# Designing a nanobody against ErpA

The target is the iron-sulfur cluster insertion protein ErpA from Alphaproteobacteria: MEEIKGIRATKSAASKVVELMEAENSGEVMLRVSVAAGGCSGFEYSFALDDKETSQDIIFESNGIKLIIDEVSLDLLAGSEVDYVDDLAGASFRLKIPNATAACGCGISFSV

The starting nanobody, numbered sequentially along its chain, is: EVQLVESGGGLVQAGGSLRLSCVASGIDLSSTILAWYRQPPGNERDWVATIGRKKTLFADSVKGRFTVSRDNAKNTLYLQMNSLEPEDTATYYCWDFNNDIWGQGTLVTVSS

In silico complex, binder last:
């Protein structure tokens, strides 16, 4: 088994995930982090609540929740941190991506 | 102020059981989200469980062996640990999500 650099969540993000879990009727949920080609900088990330793992997924535990990410997305996002930001403009999950060189300011688009 | 005090640690043989307590003061357990973490000797602190108001998440390494319960009259959260393995040896901590408060920890040693 190889050690790989994972993803993690701030306490703010973890707290929000637990809050959303309390509202679900299903069992345990995980925060899925995904990357697709697109956006102004070449890649976009997205978040979803998910209770199903596939063989291509890797699970990381951070601040008391589970983060789920497929191998391809992890290649792009390794070392990233999920945050939850709630300000007057709105509330959303965001990624802080240490490998990104151009993603500042756009919110969901980045390049490597 | 919020305080968490763990107890119930000790020496137990592999295959045995132990129940840990986390007594809260300064906060009502029914109004907060708590977590159990553990720190094996010489290693980083690992997540064990997150306890919401209605639902509990467990780390995969303990799922099916550990359960939680609480006693609202005593403002106490319990961690029931069954089928203990030497790998479960650690100092166990209770953590308050909302206030970012840790207890002092209770040591569990599982001998082979």
């Amino acid at each position: 088994m190889e050690e790989i650099k994972g993803i993690r969540a701030t306490k703010s993000a973890a707290s929000k995930v637990v809050e959303l879990m309390e509202a679900e009727n299903s069992g345990e949920v995980m925060l899925r982090v995904s990357v697709a080609a697109g956006g102004c900088s070449g890649f976009e990330y997205s978040f979803a609540l998910d209770d199903k793992e596939t063989s291509q997924d890797i699970i990381f535990e951070s601040n008391g929740i589970k983060l789920i990410i497929d191998e391809v997305s992890l290649d792009l996002l390794a070392g990233s941190e999920v945050d939850y930001v709630d300000d007057l403009a709105g509330a959303s999950f965001r990624l802080k991506i240490p490998n990104a060189t151009a993603a500042c300011g756009c919110g969901i688009s980045f390049s490597v | 102020e919020v305080q968490l005090v763990e107890s119930g640690g000790g020496l137990v043989q592999a295959g045995g059981s132990l129940r840990l307590s986390c007594v809260a003061s300064g906060i009502d357990l029914s109004s907060t989200i708590l977590a159990w973490y553990r720190q094996p000797p010489g290693n980083e602190r690992d997540w064990v469980a997150t306890i919401g108001r209605k639902k509990t998440l467990f780390a995969d390494s303990v799922k099916g062996r550990f359960t939680v319960s609480r006693d609202n009259a005593k403002n106490t959260l319990y961690l029931q640990m069954n089928s203990l393995e030497p790998e479960d040896t650690a100092t166990y901590y209770c953590w308050d999500f909302n206030n970012d408060i840790w207890g002092q920890g209770t040591l569990v040693t599982v001998s082979s």

All structures and binding outcomes here are computer predictions, not measurements.

## CDR1 and the CDR2 region

Q: Binder I33, in CDR1, rests against V18 on the target's helix. What does I33V do?

A: Predicted binding is weaker, with no reliable pose. Valine is one carbon shorter and may fall short of V18. The starting design remains the parent sequence, the best so far and the basis for the next step.

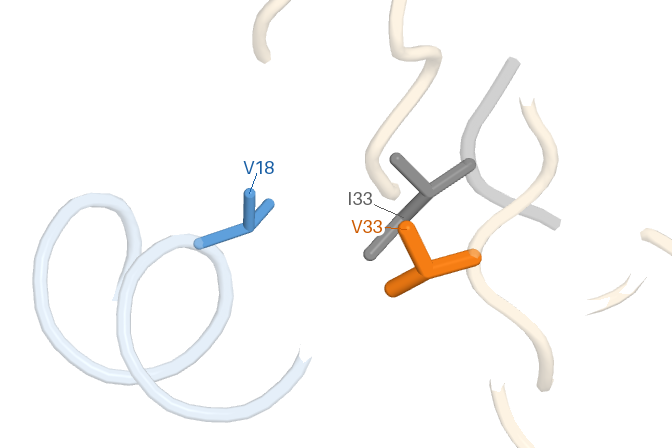
I33V beside target V18, with the old side chain gray, the new one orange and target residues blue. Dashes in these pictures mark polar contacts in a single prediction; the text counts only contacts that most of the models share.

Q: Binder F58 makes backbone hydrogen bonds to target E28 and K66, while N98 in CDR3 grazes target S15. How do F58Y and N98L fare together?

A: The modelled interface deteriorates and the pose becomes uncertain. Either substitution could be responsible, and neither is kept.

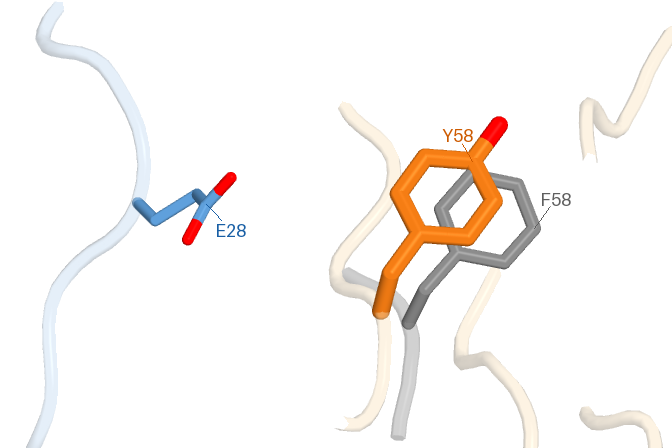
F58Y with target E28.

Q: Binder G52 just brushes target E22, and D100 forms a salt bridge with target K11. What follows from G52Q with D100F?

A: Predicted binding is far weaker, without a trustworthy pose. Phenylalanine cannot form the salt bridge, and glutamine may crowd the helix, but this step cannot separate the two effects.

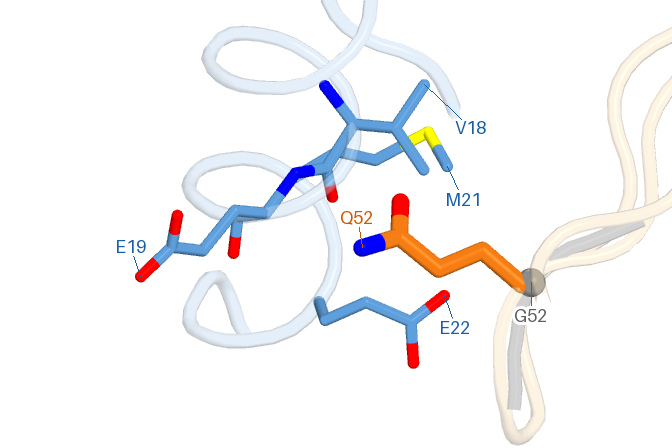
G52Q laid onto the parent's pose, with target V18, E19, M21 and E22.

Q: Binder T50 hydrogen-bonds to the backbone of target G64. What if T50N is combined with G52H, at the glycine beside target E22?

A: The pair badly underperforms in silico and finds no convincing placement. Both side chains grow, perhaps beyond the space available.

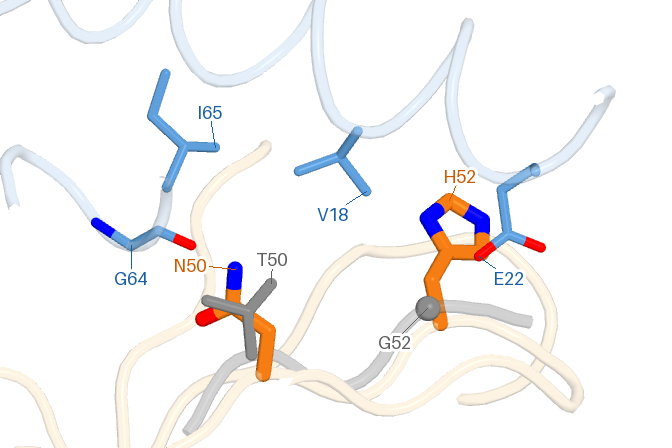
T50N and G52H laid onto the parent's pose, with target V18, E22, G64 and I65.

Q: And T50N alone, replacing only that hydrogen-bond partner of target G64?

A: It is predicted to impair binding, again with an uncertain pose. Asparagine can donate hydrogen bonds, but its reach and shape probably suit this spot less well. The loss is smaller than for the pair, suggesting that G52H adds harm of its own.

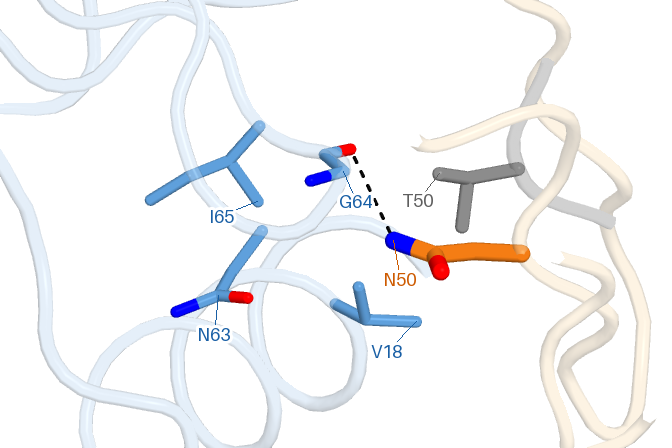
T50N with target V18, N63, G64 and I65.

Q: Binder L57 lies against target M21 and E28, and N98 lightly contacts target S15. What comes of L57V with N98Q?

A: Predicted binding weakens, and no dependable pose emerges. Valine may cover M21 less fully, though N98Q could also contribute.

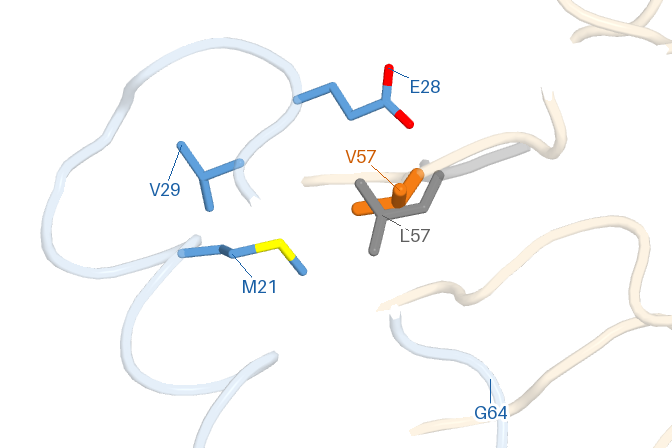
L57V with target M21, E28, V29 and G64.

Q: Binder R53, in CDR2, hydrogen-bonds through its backbone to target E22. What is the effect of R53Q?

A: The modelled interface improves, and this variant becomes the parent sequence. Q53 keeps the same bond, which needs no particular side chain. The contacts do not explain the gain.

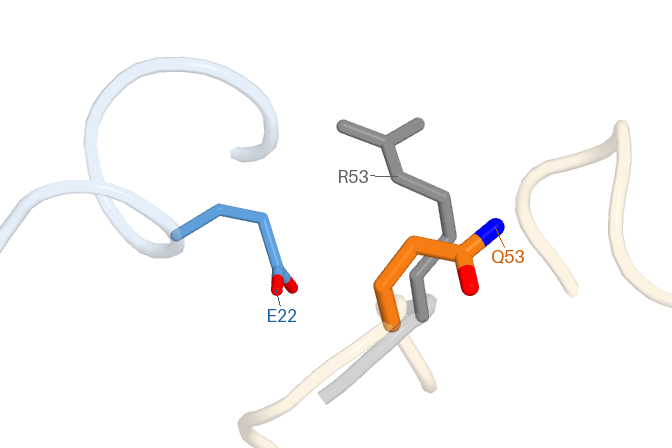
R53Q with target E22.

Q: In this parent, binder G52 skims target V18 and E22, and L57 meets target M21, E28 and I65. What about G52D with L57G?

A: The combination is predicted to be very harmful, leaving no credible pose. Glycine removes a hydrophobic side chain, while aspartate brings negative charge near E22. Either could be costly.

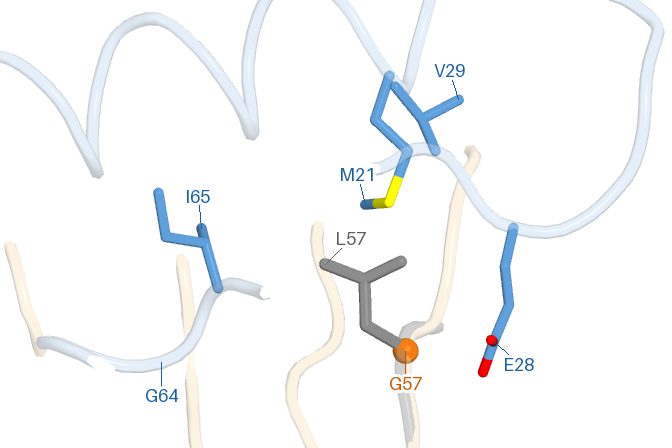
L57G laid onto the parent's pose, with target M21, E28, V29, G64 and I65.

Q: Binder K55 touches target M21 and hydrogen-bonds to the backbone of target E24 and S26. How does K55A fare alongside G52A, next to target V18 and E22?

A: Predicted binding is about the same, so the parent stays. A52 settles against E22, while A55 contacts M21 and E22 and makes a backbone hydrogen bond to E22. The lysine's bonds to the loop may be dispensable, or the new contacts may offset their loss.

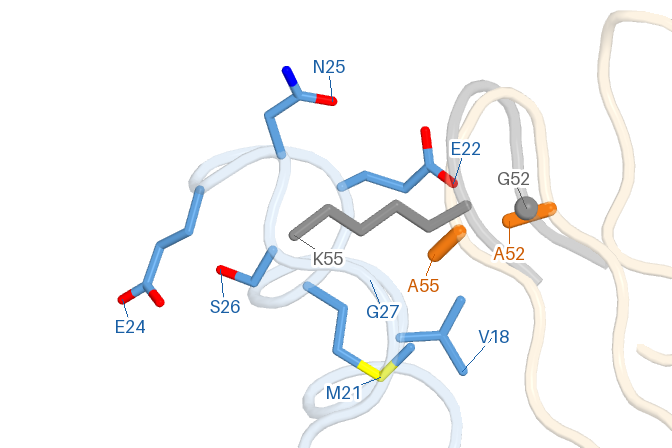
K55A and G52A with target V18, M21, E22, E24, N25, S26 and G27.

Q: What happens when L57Y puts an aromatic ring in place of the binder leucine that contacts target M21, E28 and I65?

A: The modelled interface deteriorates sharply, and the pose is no longer reliable. The rigid ring is probably too large for the space that leucine fills.

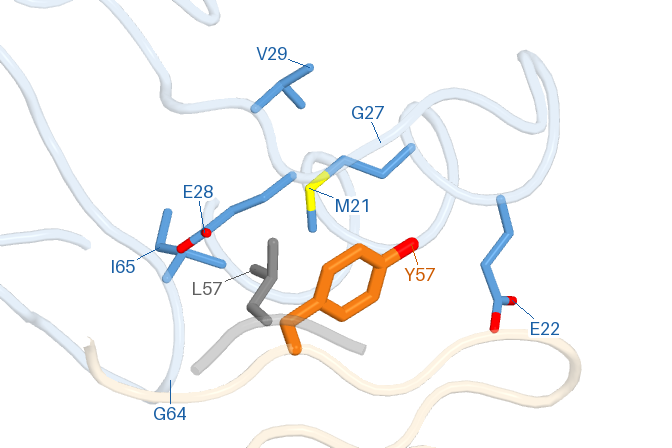
L57Y with target M21, E22, G27, E28, V29, G64 and I65.

Q: Back at the binder's contact with target V18, how does I33L compare with the parent?

A: It underperforms in silico, with no settled pose. Leucine matches isoleucine in size but branches farther from the backbone. Since valine also loses ground, both length and shape seem to matter.

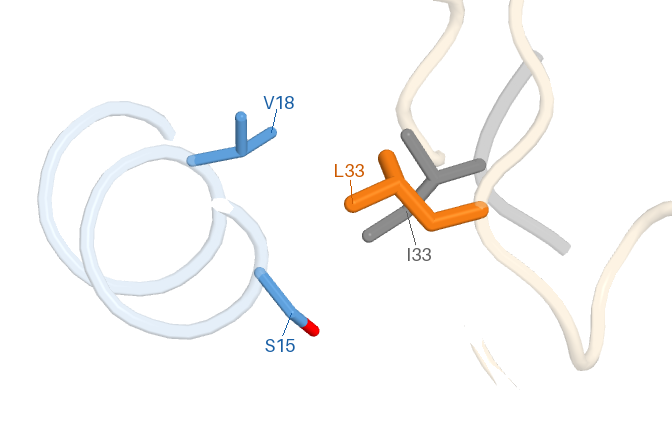
I33L with target S15 and V18.

## CDR2 and CDR3

Q: Binder T50 bonds to the backbone of target G64, and W95 leans on target K11. What do T50L and W95H do?

A: Together they are predicted to impair binding and leave the placement in doubt. Leucine has no hydroxyl for G64, and histidine offers less surface to the lysine's hydrocarbon chain. Their separate costs are unknown.

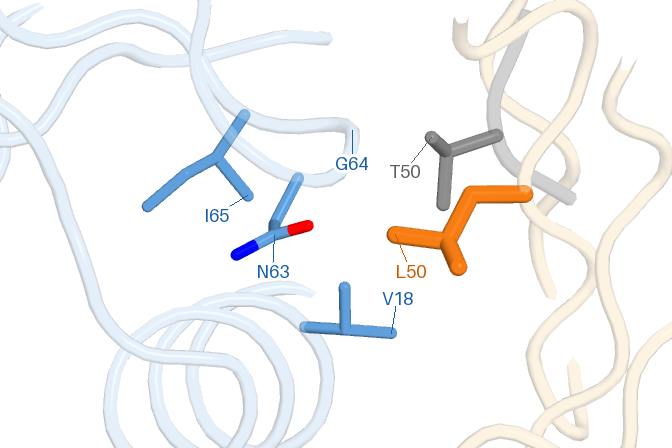
T50L with target V18, N63, G64 and I65.

Q: Binder L57 sits against target M21, E28 and I65. What does its isomer do, in L57I?

A: The substitution is predicted to be harmless, but brings no gain and is not kept. I57 holds M21 and E28 without I65, and binder T50 now nestles against target G64. A medium-sized aliphatic side chain seems to suffice.

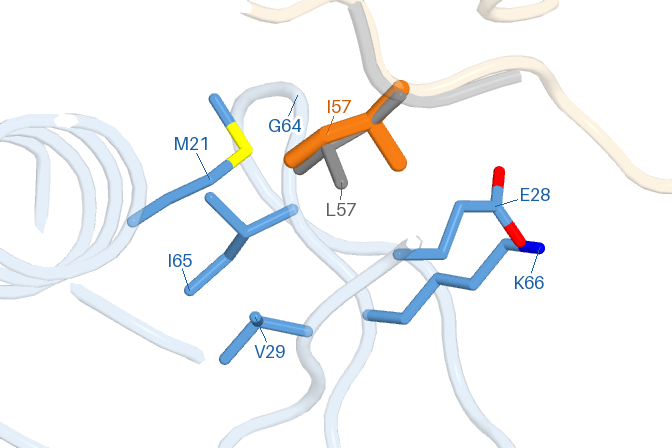
L57I with target M21, E28, V29, G64, I65 and K66.

Q: Binder F97 covers target A14, S15 and N63, and the backbone of F58 bonds to target E28 and K66. What results from F58Y with F97L?

A: Predicted binding is stronger, and both substitutions enter the parent sequence. L97 keeps only S15, and Y58 just grazes K66. Elsewhere, binder I33 gains contact with target S15, binder Y37 hydrogen-bonds to target E61, and binder T50 presses against target G64, while binder K54 loses its packing against target E22. The smaller leucine may let the nanobody settle differently, but neither substitution is tested alone.

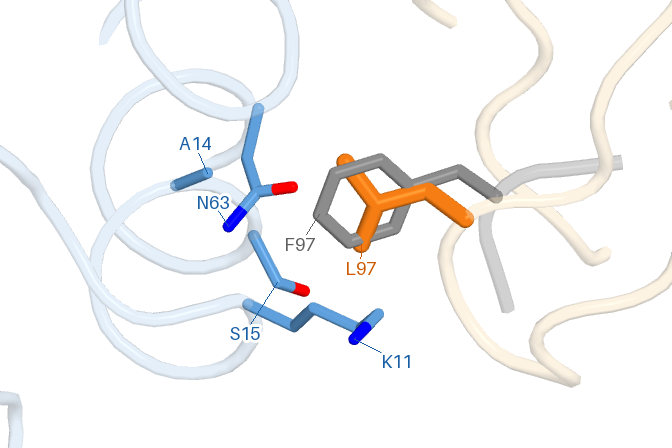
F97L with target K11, A14, S15 and N63.

Q: Binder D100 lies along target K11 and pairs with its charge, while G52 faintly touches target V18 and E22. How do G52R and D100E fare?

A: They are predicted to be very harmful. E100 retains the salt bridge, R52 lies against V18 and E22, and binder L97 reaches target N63. However, binder W95 loses target K11, and binder N98 loses a hydrogen bond to target S15. Either longer side chain may displace CDR3, although every large loss involving position 52 so far points toward limited room there.

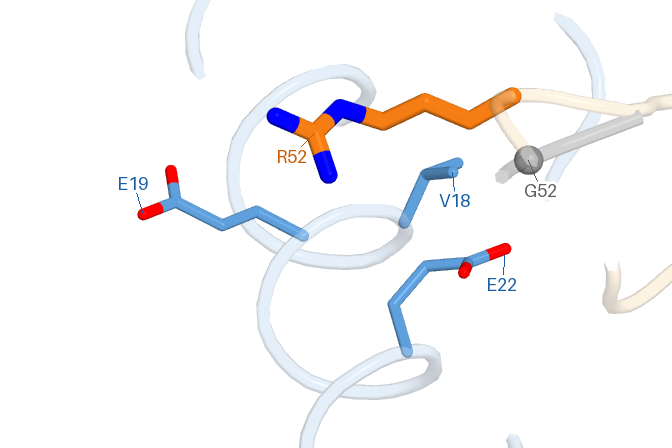
G52R with target V18, E19 and E22.

## CDR1 and the contacts along the helix

Q: Binder L29 and T32, in CDR1, have no steady contact with the target. What do L29I and T32L do?

A: This variant outperforms the parent in silico and replaces it. Neither new residue makes steady target contact. Binder Y58 gains a backbone hydrogen bond to target K66, while binder N98 loses its bond to target S15. The effect may be indirect, perhaps through the shape of CDR1, and cannot be assigned to either substitution.

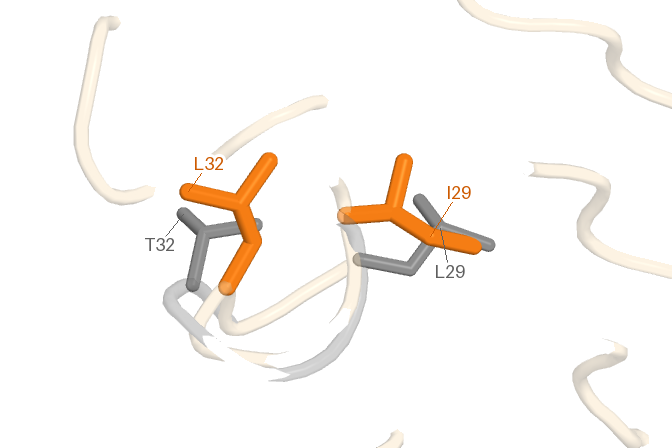
L29I and T32L, with no target residue close enough to be drawn.

Q: Binder K55 now contacts target M21 and E22 and hydrogen-bonds to both, as well as to target E24 and S26. Binder L97 rests on target S15. What about K55R with L97A?

A: Predicted binding is much weaker, and no reliable pose remains. Arginine keeps the charge but may fit the loop poorly, while alanine may leave a gap at S15.

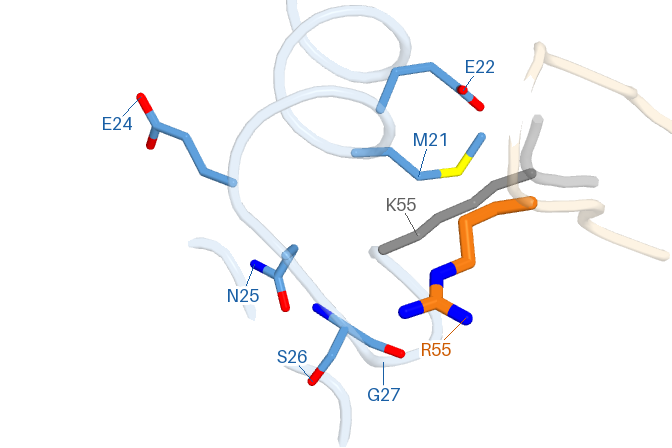
K55R with target M21, E22, E24, N25, S26 and G27.

Q: What does K55V do alone, replacing the binder lysine that reaches target M21, E22, E24 and S26?

A: The modelled interface is about as good as before, and the parent is retained. V55 lies against M21 and E22 without the hydrogen bonds. As with alanine, this suggests that packing here can suffice without a positive charge.

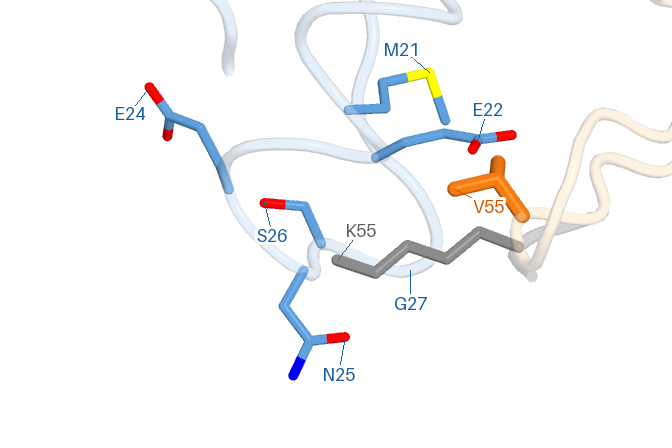
K55V with target M21, E22, E24, N25, S26 and G27.

## The whole interface

The best design carries L29I, T32L, R53Q, F58Y and F97L: EVQLVESGGGLVQAGGSLRLSCVASGIDISSLILAWYRQPPGNERDWVATIGQKKTLYADSVKGRFTVSRDNAKNTLYLQMNSLEPEDTATYYCWDLNNDIWGQGTLVTVSS

It far outperforms the starting nanobody in silico, although its predicted interface is only moderately confident.

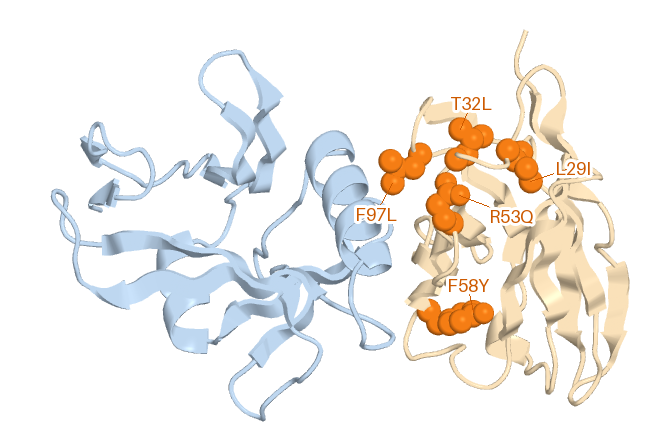
The final complex, with the target pale blue, the binder pale orange and side chains that differ from the start as orange spheres.

Along the target's helix, the predictions favor isoleucine at binder position 33 against V18 and leucine at 97, in company with Y58, against S15. Target K11 is met by the broad ring of binder W95 and the negative charge of D100. Near target M21, binder position 57 favors leucine or isoleucine, whereas 55 tolerates lysine or a small aliphatic residue. Binder positions 53 and 54 hold target E22 through their backbones, with glutamine preferred over arginine at 53.

Around the target's strand, the predictions favor binder T50, whose small hydroxyl-bearing side chain suits the backbone of G64. The binder's Y37 and W47 contact target E61 and G64, and its D60 and K63 form salt bridges with target K66 and E28, respectively, though these framework residues are never varied. Binder I29 and L32 are favored as a pair despite lying outside the contacts.

The predictions argue against reshaping binder I33 or T50 and against a large ring at 57. They also discourage anything bigger than alanine at 52 or drastic trimming at 57 and 97, although that evidence comes only from paired substitutions.